Design review of a nanobody against a bacterial OmpA-like domain

The starting design was a 117-residue nanobody (VHH) modelled against a bacterial OmpA-like domain-containing protein, of which the sequence below may be a single domain. All structures and binding changes described here were predicted by computation, and none was confirmed by measurement.

Target sequence: MGVIRQISQVLQQESGMNLKIVGHTDADGSDENNLALSQKRAEAVKNALVSVYGIDANRLRAEGKGETEPVADNTTTDGKAQNRRVEFIKI

Starting nanobody: QVQLQESGGGLVQAGGSLRLSCAASGSSFNLNYMGWYRQAPGKQRELVAVIVDQITIPADSVKGRFTISRDNAKNTVYLQMDSLRPEDTAVYYCNAQDQNGGGRSYWGQGTQVTVSS

In silico complex, binder last:
Amino acid sequence: MGVIRQISQVLQQESGMNLKIVGHTDADGSDENNLALSQKRAEAVKNALVSVYGIDANRLRAEGKGETEPVADNTTTDGKAQNRRVEFIKI
Amino acid sequence: QVQLQESGGGLVQAGGSLRLSCAASGSSFNLNYMGWYRQAPGKQRELVAVIVDQITIPADSVKGRFTISRDNAKNTVYLQMDSLRPEDTAVYYCNAQDQNGGGRSYWGQGTQVTVSS
Repeated sequence: MGVIRQISQVLQQESGMNLKIVGHTDADGSDENNLALSQKRAEAVKNALVSVYGIDANRLRAEGKGETEPVADNTTTDGKAQNRRVEFIKI
Repeated sequence: QVQLQESGGGLVQAGGSLRLSCAASGSSFNLNYMGWYRQAPGKQRELVAVIVDQITIPADSVKGRFTISRDNAKNTVYLQMDSLRPEDTAVYYCNAQDQNGGGRSYWGQGTQVTVSS
């Protein structure tokens, strides 16, 4: 909730900003399951921004990337934890 | 009153790197929201990246090449600019907004970044 509140404040202060919400996983599990999981995570963030903070849904795109865009080593515990993330991109 | 001072701009070859710094000084307010904007000649100012608390939001055009970060102890925000392209040439402006004071906005004077091909 703290992250979603912070993002809502940004979106309210920057009224022209549209935001892409991108979910990611580590490489454990199947590609298909990771894509679905990451999509659901991104959608949950979008839905909270809309329903709790009143952000216009047409300002938000939710997208899952599964494990396809790692930022760290998927063979280590710390690397996998870094890859399990949600990113926010101004579009 | 808050004052923002940018530094680190300059001339660099395409593919190179620069690190911009923005030091905030002055009032006792909370600078939770800080960011970088840029303006090329003849174009509108555009957002490059913002940081709020621990959350970063890069613009799509710089995602993967530019990284915003900050040092809260020094009230300083940084923009690490890697894989620079001629189209990144612009004046880069630091911005801070007081999230606790109704979103009051502060701007630096800007620092020039020029990327030669």

Residues are numbered sequentially along each chain, not by an antibody scheme. The nanobody sat across a target helix, which presented Val3, Gln6, Ile7 and Val10, and a strand running from Glu87 to Lys90. In CDR2, Val52 rested on the target's Gln6 and Val10, and Ile55 on its Val3, Gln6 and Phe88. Binder Ile57 spanned helix and strand, touching Ile7, Val10, Phe88, Ile89 and Lys90. In CDR1, Asn32 hydrogen-bonded to target Gln6, while Tyr33 lay against target Val10 and hydrogen-bonded to Glu14.

The framework also took part. Its Tyr37 hydrogen-bonded to target Glu14, Leu47 leaned on Lys90, Asp60 met Ile89 and Ile91, and Lys63 lay against Ile89 and formed a salt bridge with Glu87. Binder Pro58 and Asp60 both made backbone-to-backbone hydrogen bonds with target Lys90. Each mutant was made from, and compared with, the best design up to that point, called the baseline.

Mutant 1. Once Ile55→Val was made in CDR2, the binder was predicted to grip the target more tightly than the starting design did. Valine, one carbon shorter, kept the contacts with target Val3 and Phe88 and exchanged Gln6 for the hydrophobic Ile7. Nearby, binder Asp53 settled against target Gln6 and hydrogen-bonded to it, binder Asn32 lost its own bond to Gln6, and binder Tyr33 reached target Gln13. The smaller branched side chain may have let the loop seat better on the helix. This mutant became the baseline.

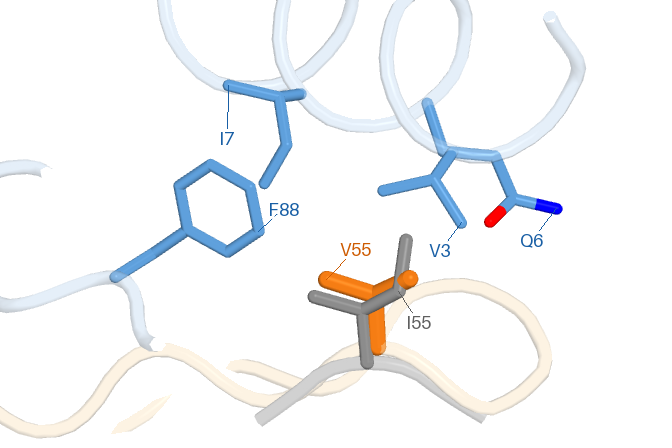
Ile55→Val beside target Val3, Gln6, Ile7 and Phe88, with the old side chain gray, the new one orange and target residues blue, as in all close-ups. These views use one predicted model apiece and draw its polar contacts as dashes; a bond that most other predictions lack is treated as absent in the text.

Mutant 2. The Ala59→Ile mutant, in CDR2, was predicted to lose much of its affinity for the target. Alanine had only grazed target Ile89 and Lys90, and with isoleucine no reliable bound arrangement was found. Position 59 lies between the two binder residues that bonded to the backbone of Lys90, so a bulky, branched side chain may have disturbed that close approach. The baseline was retained.

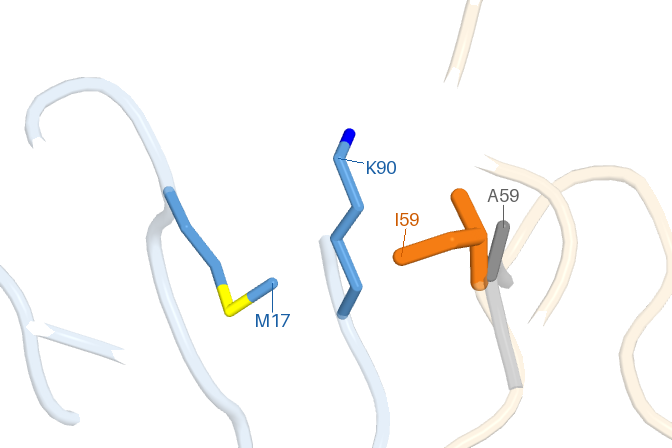
Ala59→Ile, laid onto the earlier design's pose, with target Met17 and Lys90.

Mutant 3. With Asn32→Leu in CDR1 and Asp53→Leu in CDR2, modelled binding was severely impaired. In the baseline, Asn32 had brushed target Gln9, and Asp53 had both touched and hydrogen-bonded to target Gln6. The mutant could not be placed on the target with confidence. Leucine side chains offer no hydrogen bonds to these glutamines, which may have mattered, but the pair did not reveal either substitution's share of the loss. Neither was kept.

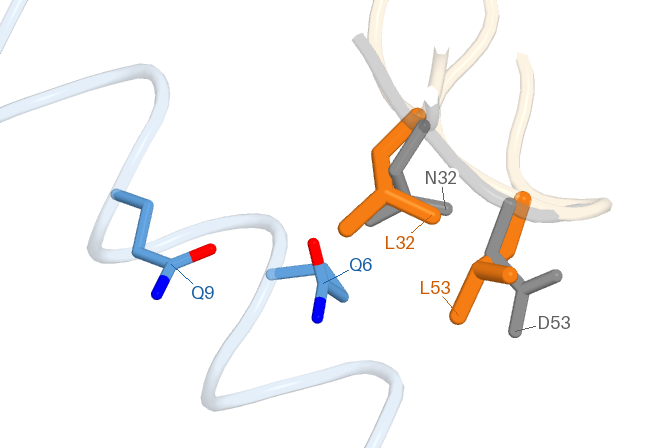
Asp53→Leu and Asn32→Leu with target Gln6 and Gln9.

Mutant 4. The computed effect of Tyr33→Phe in CDR1 together with Val50→Phe in CDR2 was strongly negative. Tyr33 had lain against target Val10 and Gln13, and Val50 had made slight contact with Val10. No dependable model of the complex emerged. One substitution removed a hydroxyl and the other put a large ring near Val10, so lost polar bonding and crowding were both possible causes. The pair was set aside.

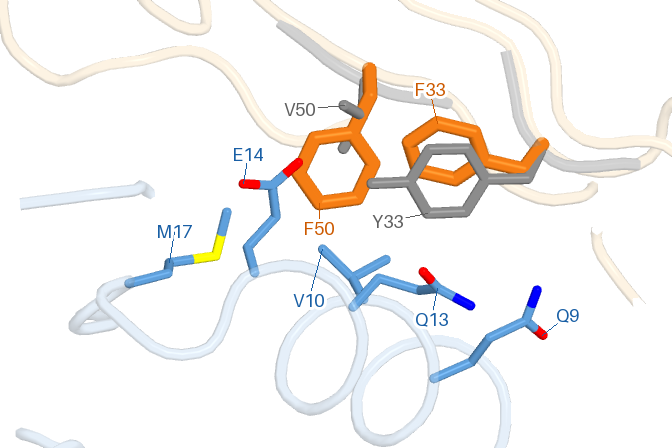
Tyr33→Phe and Val50→Phe, laid onto the earlier design's pose, with target Gln9, Val10, Gln13, Glu14 and Met17.

Mutant 5. After Val55→Ala, the binder showed a predicted loss in affinity relative to the baseline. Valine had covered target Val3, Ile7 and Phe88, whereas alanine reached only Gln6. A lone methyl group was probably too small to fill this hydrophobic patch, so the benefit of shortening the side chain ended at valine. Val55 stayed.

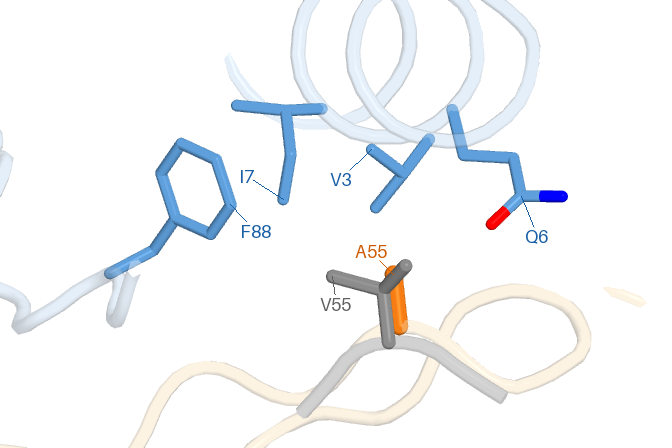
Val55→Ala with target Val3, Gln6, Ile7 and Phe88.

Mutant 6. Given Tyr33→Ile in CDR1 and Ile57→Thr in CDR2, predicted binding dropped sharply. Tyr33 had covered target Val10 and Gln13, and Ile57 had been nestled among target Ile7, Val10, Leu19, Phe88, Ile89 and Lys90. The mutant had no trustworthy docked position. Losing the aromatic ring could have been costly, as could putting a smaller, polar threonine into largely hydrophobic surroundings, and the two effects could not be separated. The baseline stood.

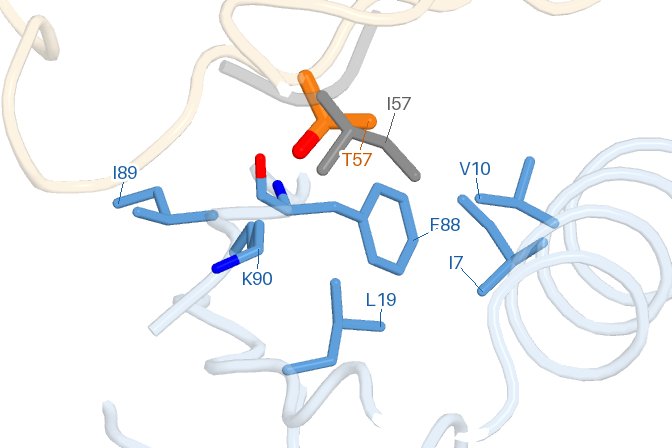
Ile57→Thr, laid onto the earlier design's pose, with target Ile7, Val10, Leu19, Phe88, Ile89 and Lys90.

Mutant 7. With Asp53→Leu made alone, the binder was expected to hold the target more loosely than the baseline did. Leucine still rested on target Gln6 but lacked the aspartate's hydrogen bond. A purely hydrophobic side chain may have been a poor partner for that polar amide. The loss was milder than in mutant 3, which suggested that Asn32→Leu had added to the damage there. Asp53 remained.

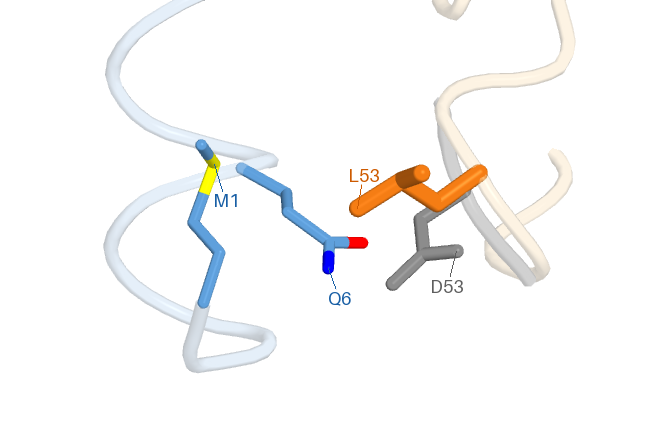
Asp53→Leu with target Met1 and Gln6.

Mutant 8. The Gln97→Arg mutant, in CDR3, gained predicted affinity for the target. Glutamine had scarcely reached target Gln13. Arginine hydrogen-bonded to the backbone of Gln13 and formed a salt bridge with Glu14, in the loop just past the helix. Its length and positive charge appeared well suited to this spot, where a backbone carbonyl and an acidic side chain could both accept hydrogen bonds. The mutant, carrying Val55 and Arg97, became the baseline.

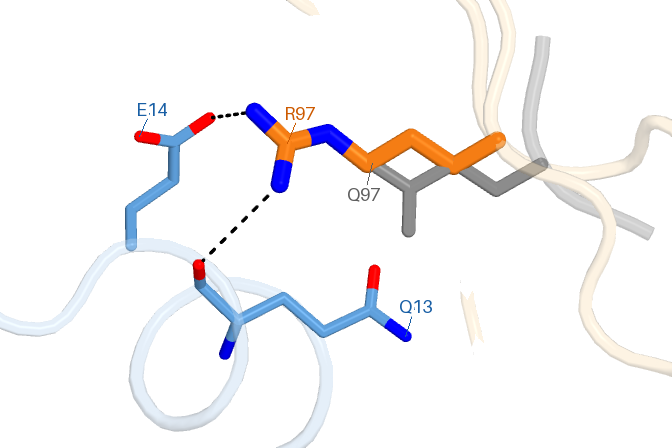
Gln97→Arg with target Gln13 and Glu14.

Mutant 9. In the prediction, Ile57→Trp left binding badly impaired. Isoleucine had fitted between Ile7 and Val10 of the target helix and Leu19, Phe88, Ile89 and Lys90 of its strands. With tryptophan, the calculation gave no convincing complex. The rigid double ring was probably the wrong size and shape for that space, despite being hydrophobic. Ile57 was retained.

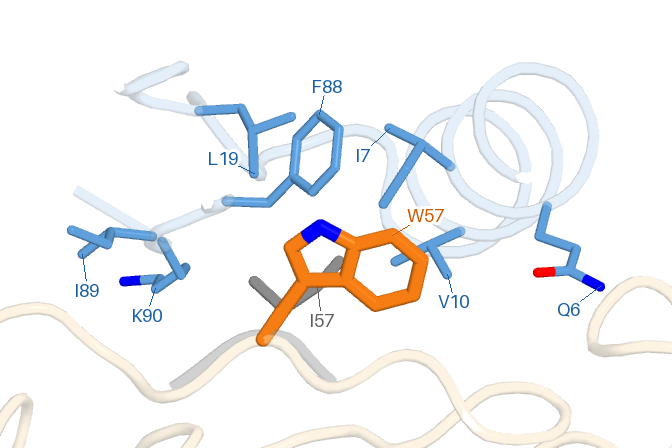
Ile57→Trp, laid onto the earlier design's pose, with target Gln6, Ile7, Val10, Leu19, Phe88, Ile89 and Lys90.

Mutant 10. The effect of Val50→Ala on modelled binding was negative. Valine had touched target Val10 only lightly, and alanine made no consistent contact at all. Binder Tyr33 also lost its contact with target Gln13, and binder Ile57 its contact with target Leu19. This suggested that Val50 helped position other interface residues and mattered more than its own slight contact implied. The substitution was dropped.

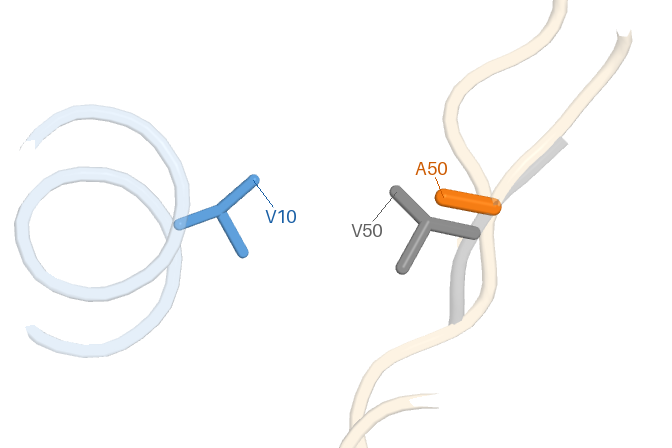
Val50→Ala with target Val10.

Mutant 11. After Asp98→Ser in CDR3, predicted affinity was about level with the baseline. Aspartate had made no lasting contact with the target, and serine only skimmed target Gln13. The position seemed too peripheral for the loss of its charge to matter much. Asp98 was left in place.

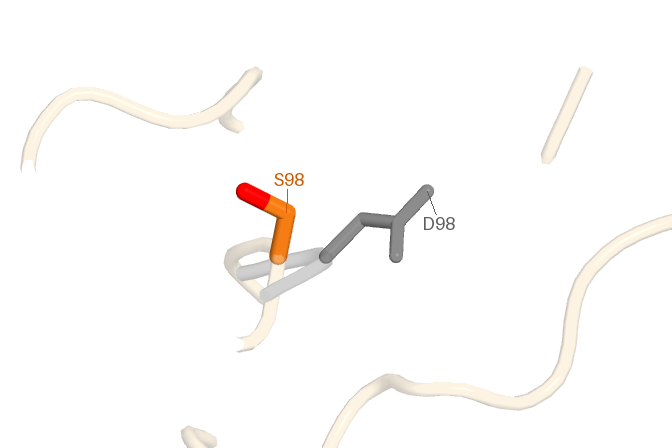
Asp98→Ser, with no target residue close enough to be drawn.

Mutant 12. Given Ile57→Thr and Ala59→Pro in CDR2, computed binding fell steeply. Ile57 had occupied the space between the target's helix and strands, with Ala59 lightly touching target Ile89 and Lys90. The mutant yielded no reliable placement. Threonine may have filled that space poorly, and proline may have distorted the backbone that bonded to Lys90. Threonine had now appeared in two heavily weakened models, but never alone, so its own cost remained uncertain. Neither substitution was carried forward.

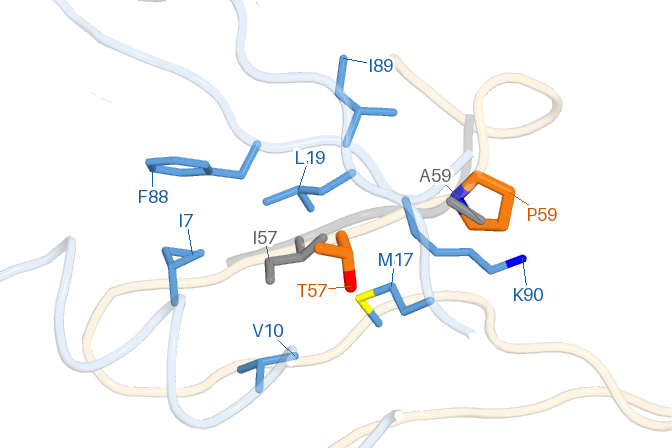
Ile57→Thr and Ala59→Pro, laid onto the earlier design's pose, with target Ile7, Val10, Met17, Leu19, Phe88, Ile89 and Lys90.

Mutant 13. Once Val55→Ile restored the original residue, the binder was predicted to grip the target less tightly than the baseline did. In this background both side chains touched target Val3, Gln6 and Ile7, so the contacts did not explain the difference. The result nevertheless agreed with mutant 1 and showed that the preference for valine persisted alongside Arg97. Val55 was kept.

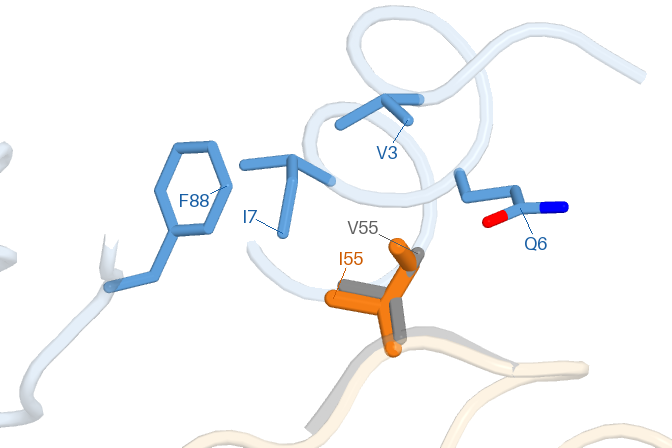
Val55→Ile with target Val3, Gln6, Ile7 and Phe88.

Mutant 14. The mutant combining Asp53→Asn in CDR2 with Gln99→Ile in CDR3 was predicted to gain affinity. Asn53 stayed against target Gln6, though without the hydrogen bond aspartate had made. Gln99 had only brushed target Gln13, whereas Ile99 lay against both Gln9 and Gln13, a helical turn apart. Packing on the hydrocarbon parts of those glutamines was a plausible source of the gain, but neither substitution was tested alone. The result did show that a design could advance without the hydrogen bond from position 53. Both substitutions entered the baseline.

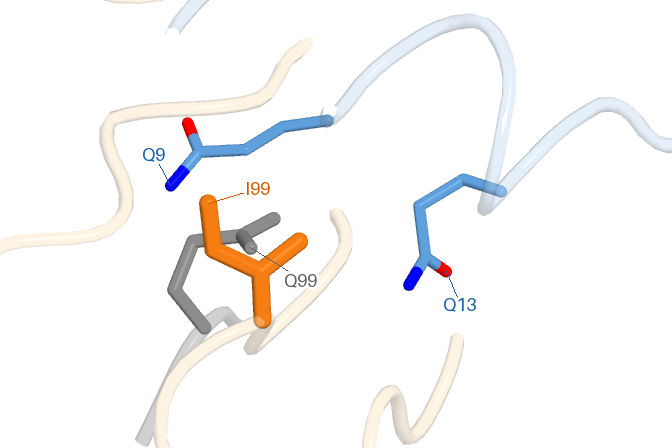
Gln99→Ile with target Gln9 and Gln13.

Mutant 15. With Ile57→Met, modelled binding was greatly impaired. Methionine kept the contacts with target Ile7, Val10, Leu19 and Phe88 and added Met17, but it gave up Ile89 and Lys90. Elsewhere, binder Tyr33 came away from target Gln13, Val50 from Val10, and Val55 from Gln6. Hydrogen bonds appeared from binder Tyr33 to target Glu14 and from binder Asn53 to target Gln6, yet evidently did not compensate. Isoleucine's compact, branched shape probably held helix and strand together against the binder in a way the flexible methionine could not. The baseline was unchanged.

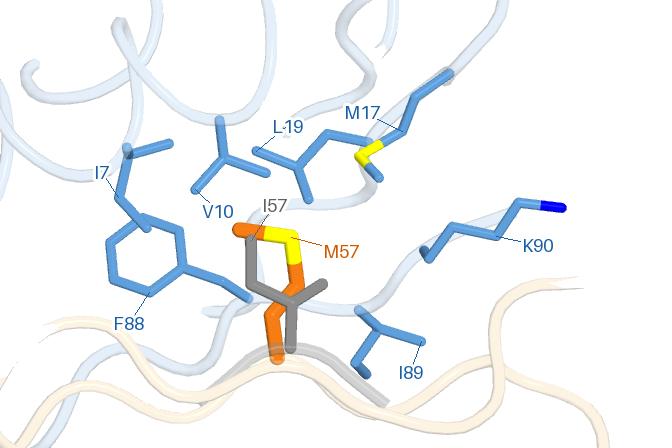
Ile57→Met with target Ile7, Val10, Met17, Leu19, Phe88, Ile89 and Lys90.

Mutant 16. The predicted effect of Asn100→Ser in CDR3 was roughly neutral. Neither side chain made a persistent contact with the target, consistent with a position outside the interface. Asn100 was retained.

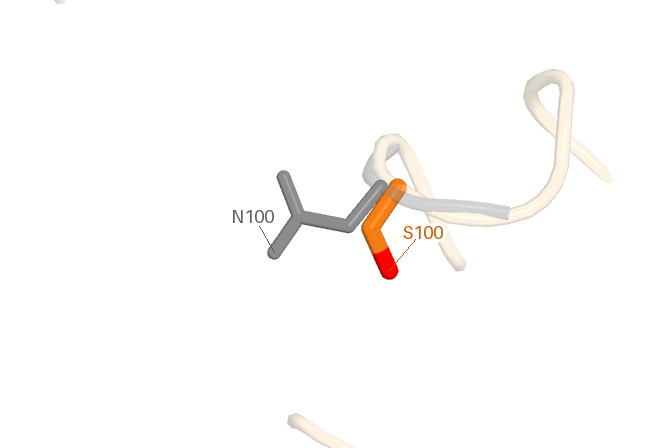
Asn100→Ser, with no target residue close enough to be drawn.

The best design overall was mutant 14, which carried Asp53→Asn, Ile55→Val, Gln97→Arg and Gln99→Ile. It was predicted to bind far better than the starting design, and its interface was modelled with confidence.

Final nanobody: QVQLQESGGGLVQAGGSLRLSCAASGSSFNLNYMGWYRQAPGKQRELVAVIVNQVTIPADSVKGRFTISRDNAKNTVYLQMDSLRPEDTAVYYCNARDINGGGRSYWGQGTQVTVSS

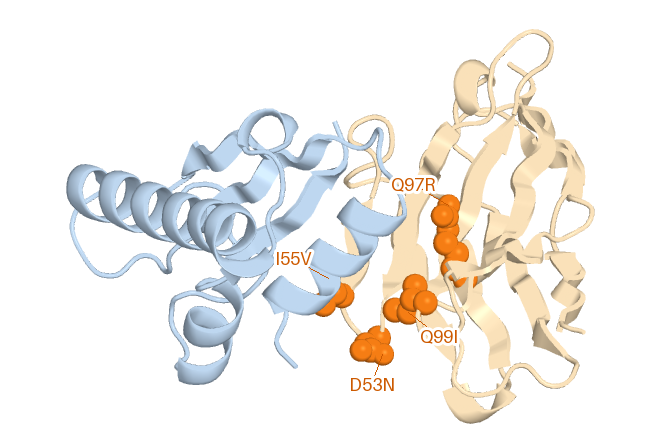
The whole final complex, with the target pale blue, the binder pale orange and the side chains that differ from the start shown as orange spheres.

The predictions favored a binder that fitted closely into the hydrophobic surface between the target's helix and strands. Binder position 57 was central and called for isoleucine. Position 55 preferred valine to both isoleucine and alanine against target Val3 and Ile7, while Val50, Val52 and Tyr33 covered target Val10. Along the strand, the best model preserved the backbone bonds from binder Pro58 and Asp60 to Lys90, a small alanine at binder position 59, and the salt bridge from binder Lys63 to Glu87.

Toward the end of the helix, the predictions favored a long, positive arginine at binder position 97, which joined Tyr37 in engaging target Glu14. They also favored the pairing of a polar Asn53 beside target Gln6 with a hydrophobic Ile99 across Gln9 and Gln13. Serine at binder position 98 or 100 made little difference. The models argued against tryptophan or methionine at 57, isoleucine at 59, alanine at 50 or 55, and leucine at 53. Substitutions at 32 and 33, phenylalanine at 50, threonine at 57 and proline at 59 appeared only in poorly scoring pairs, which warranted caution without establishing individual blame.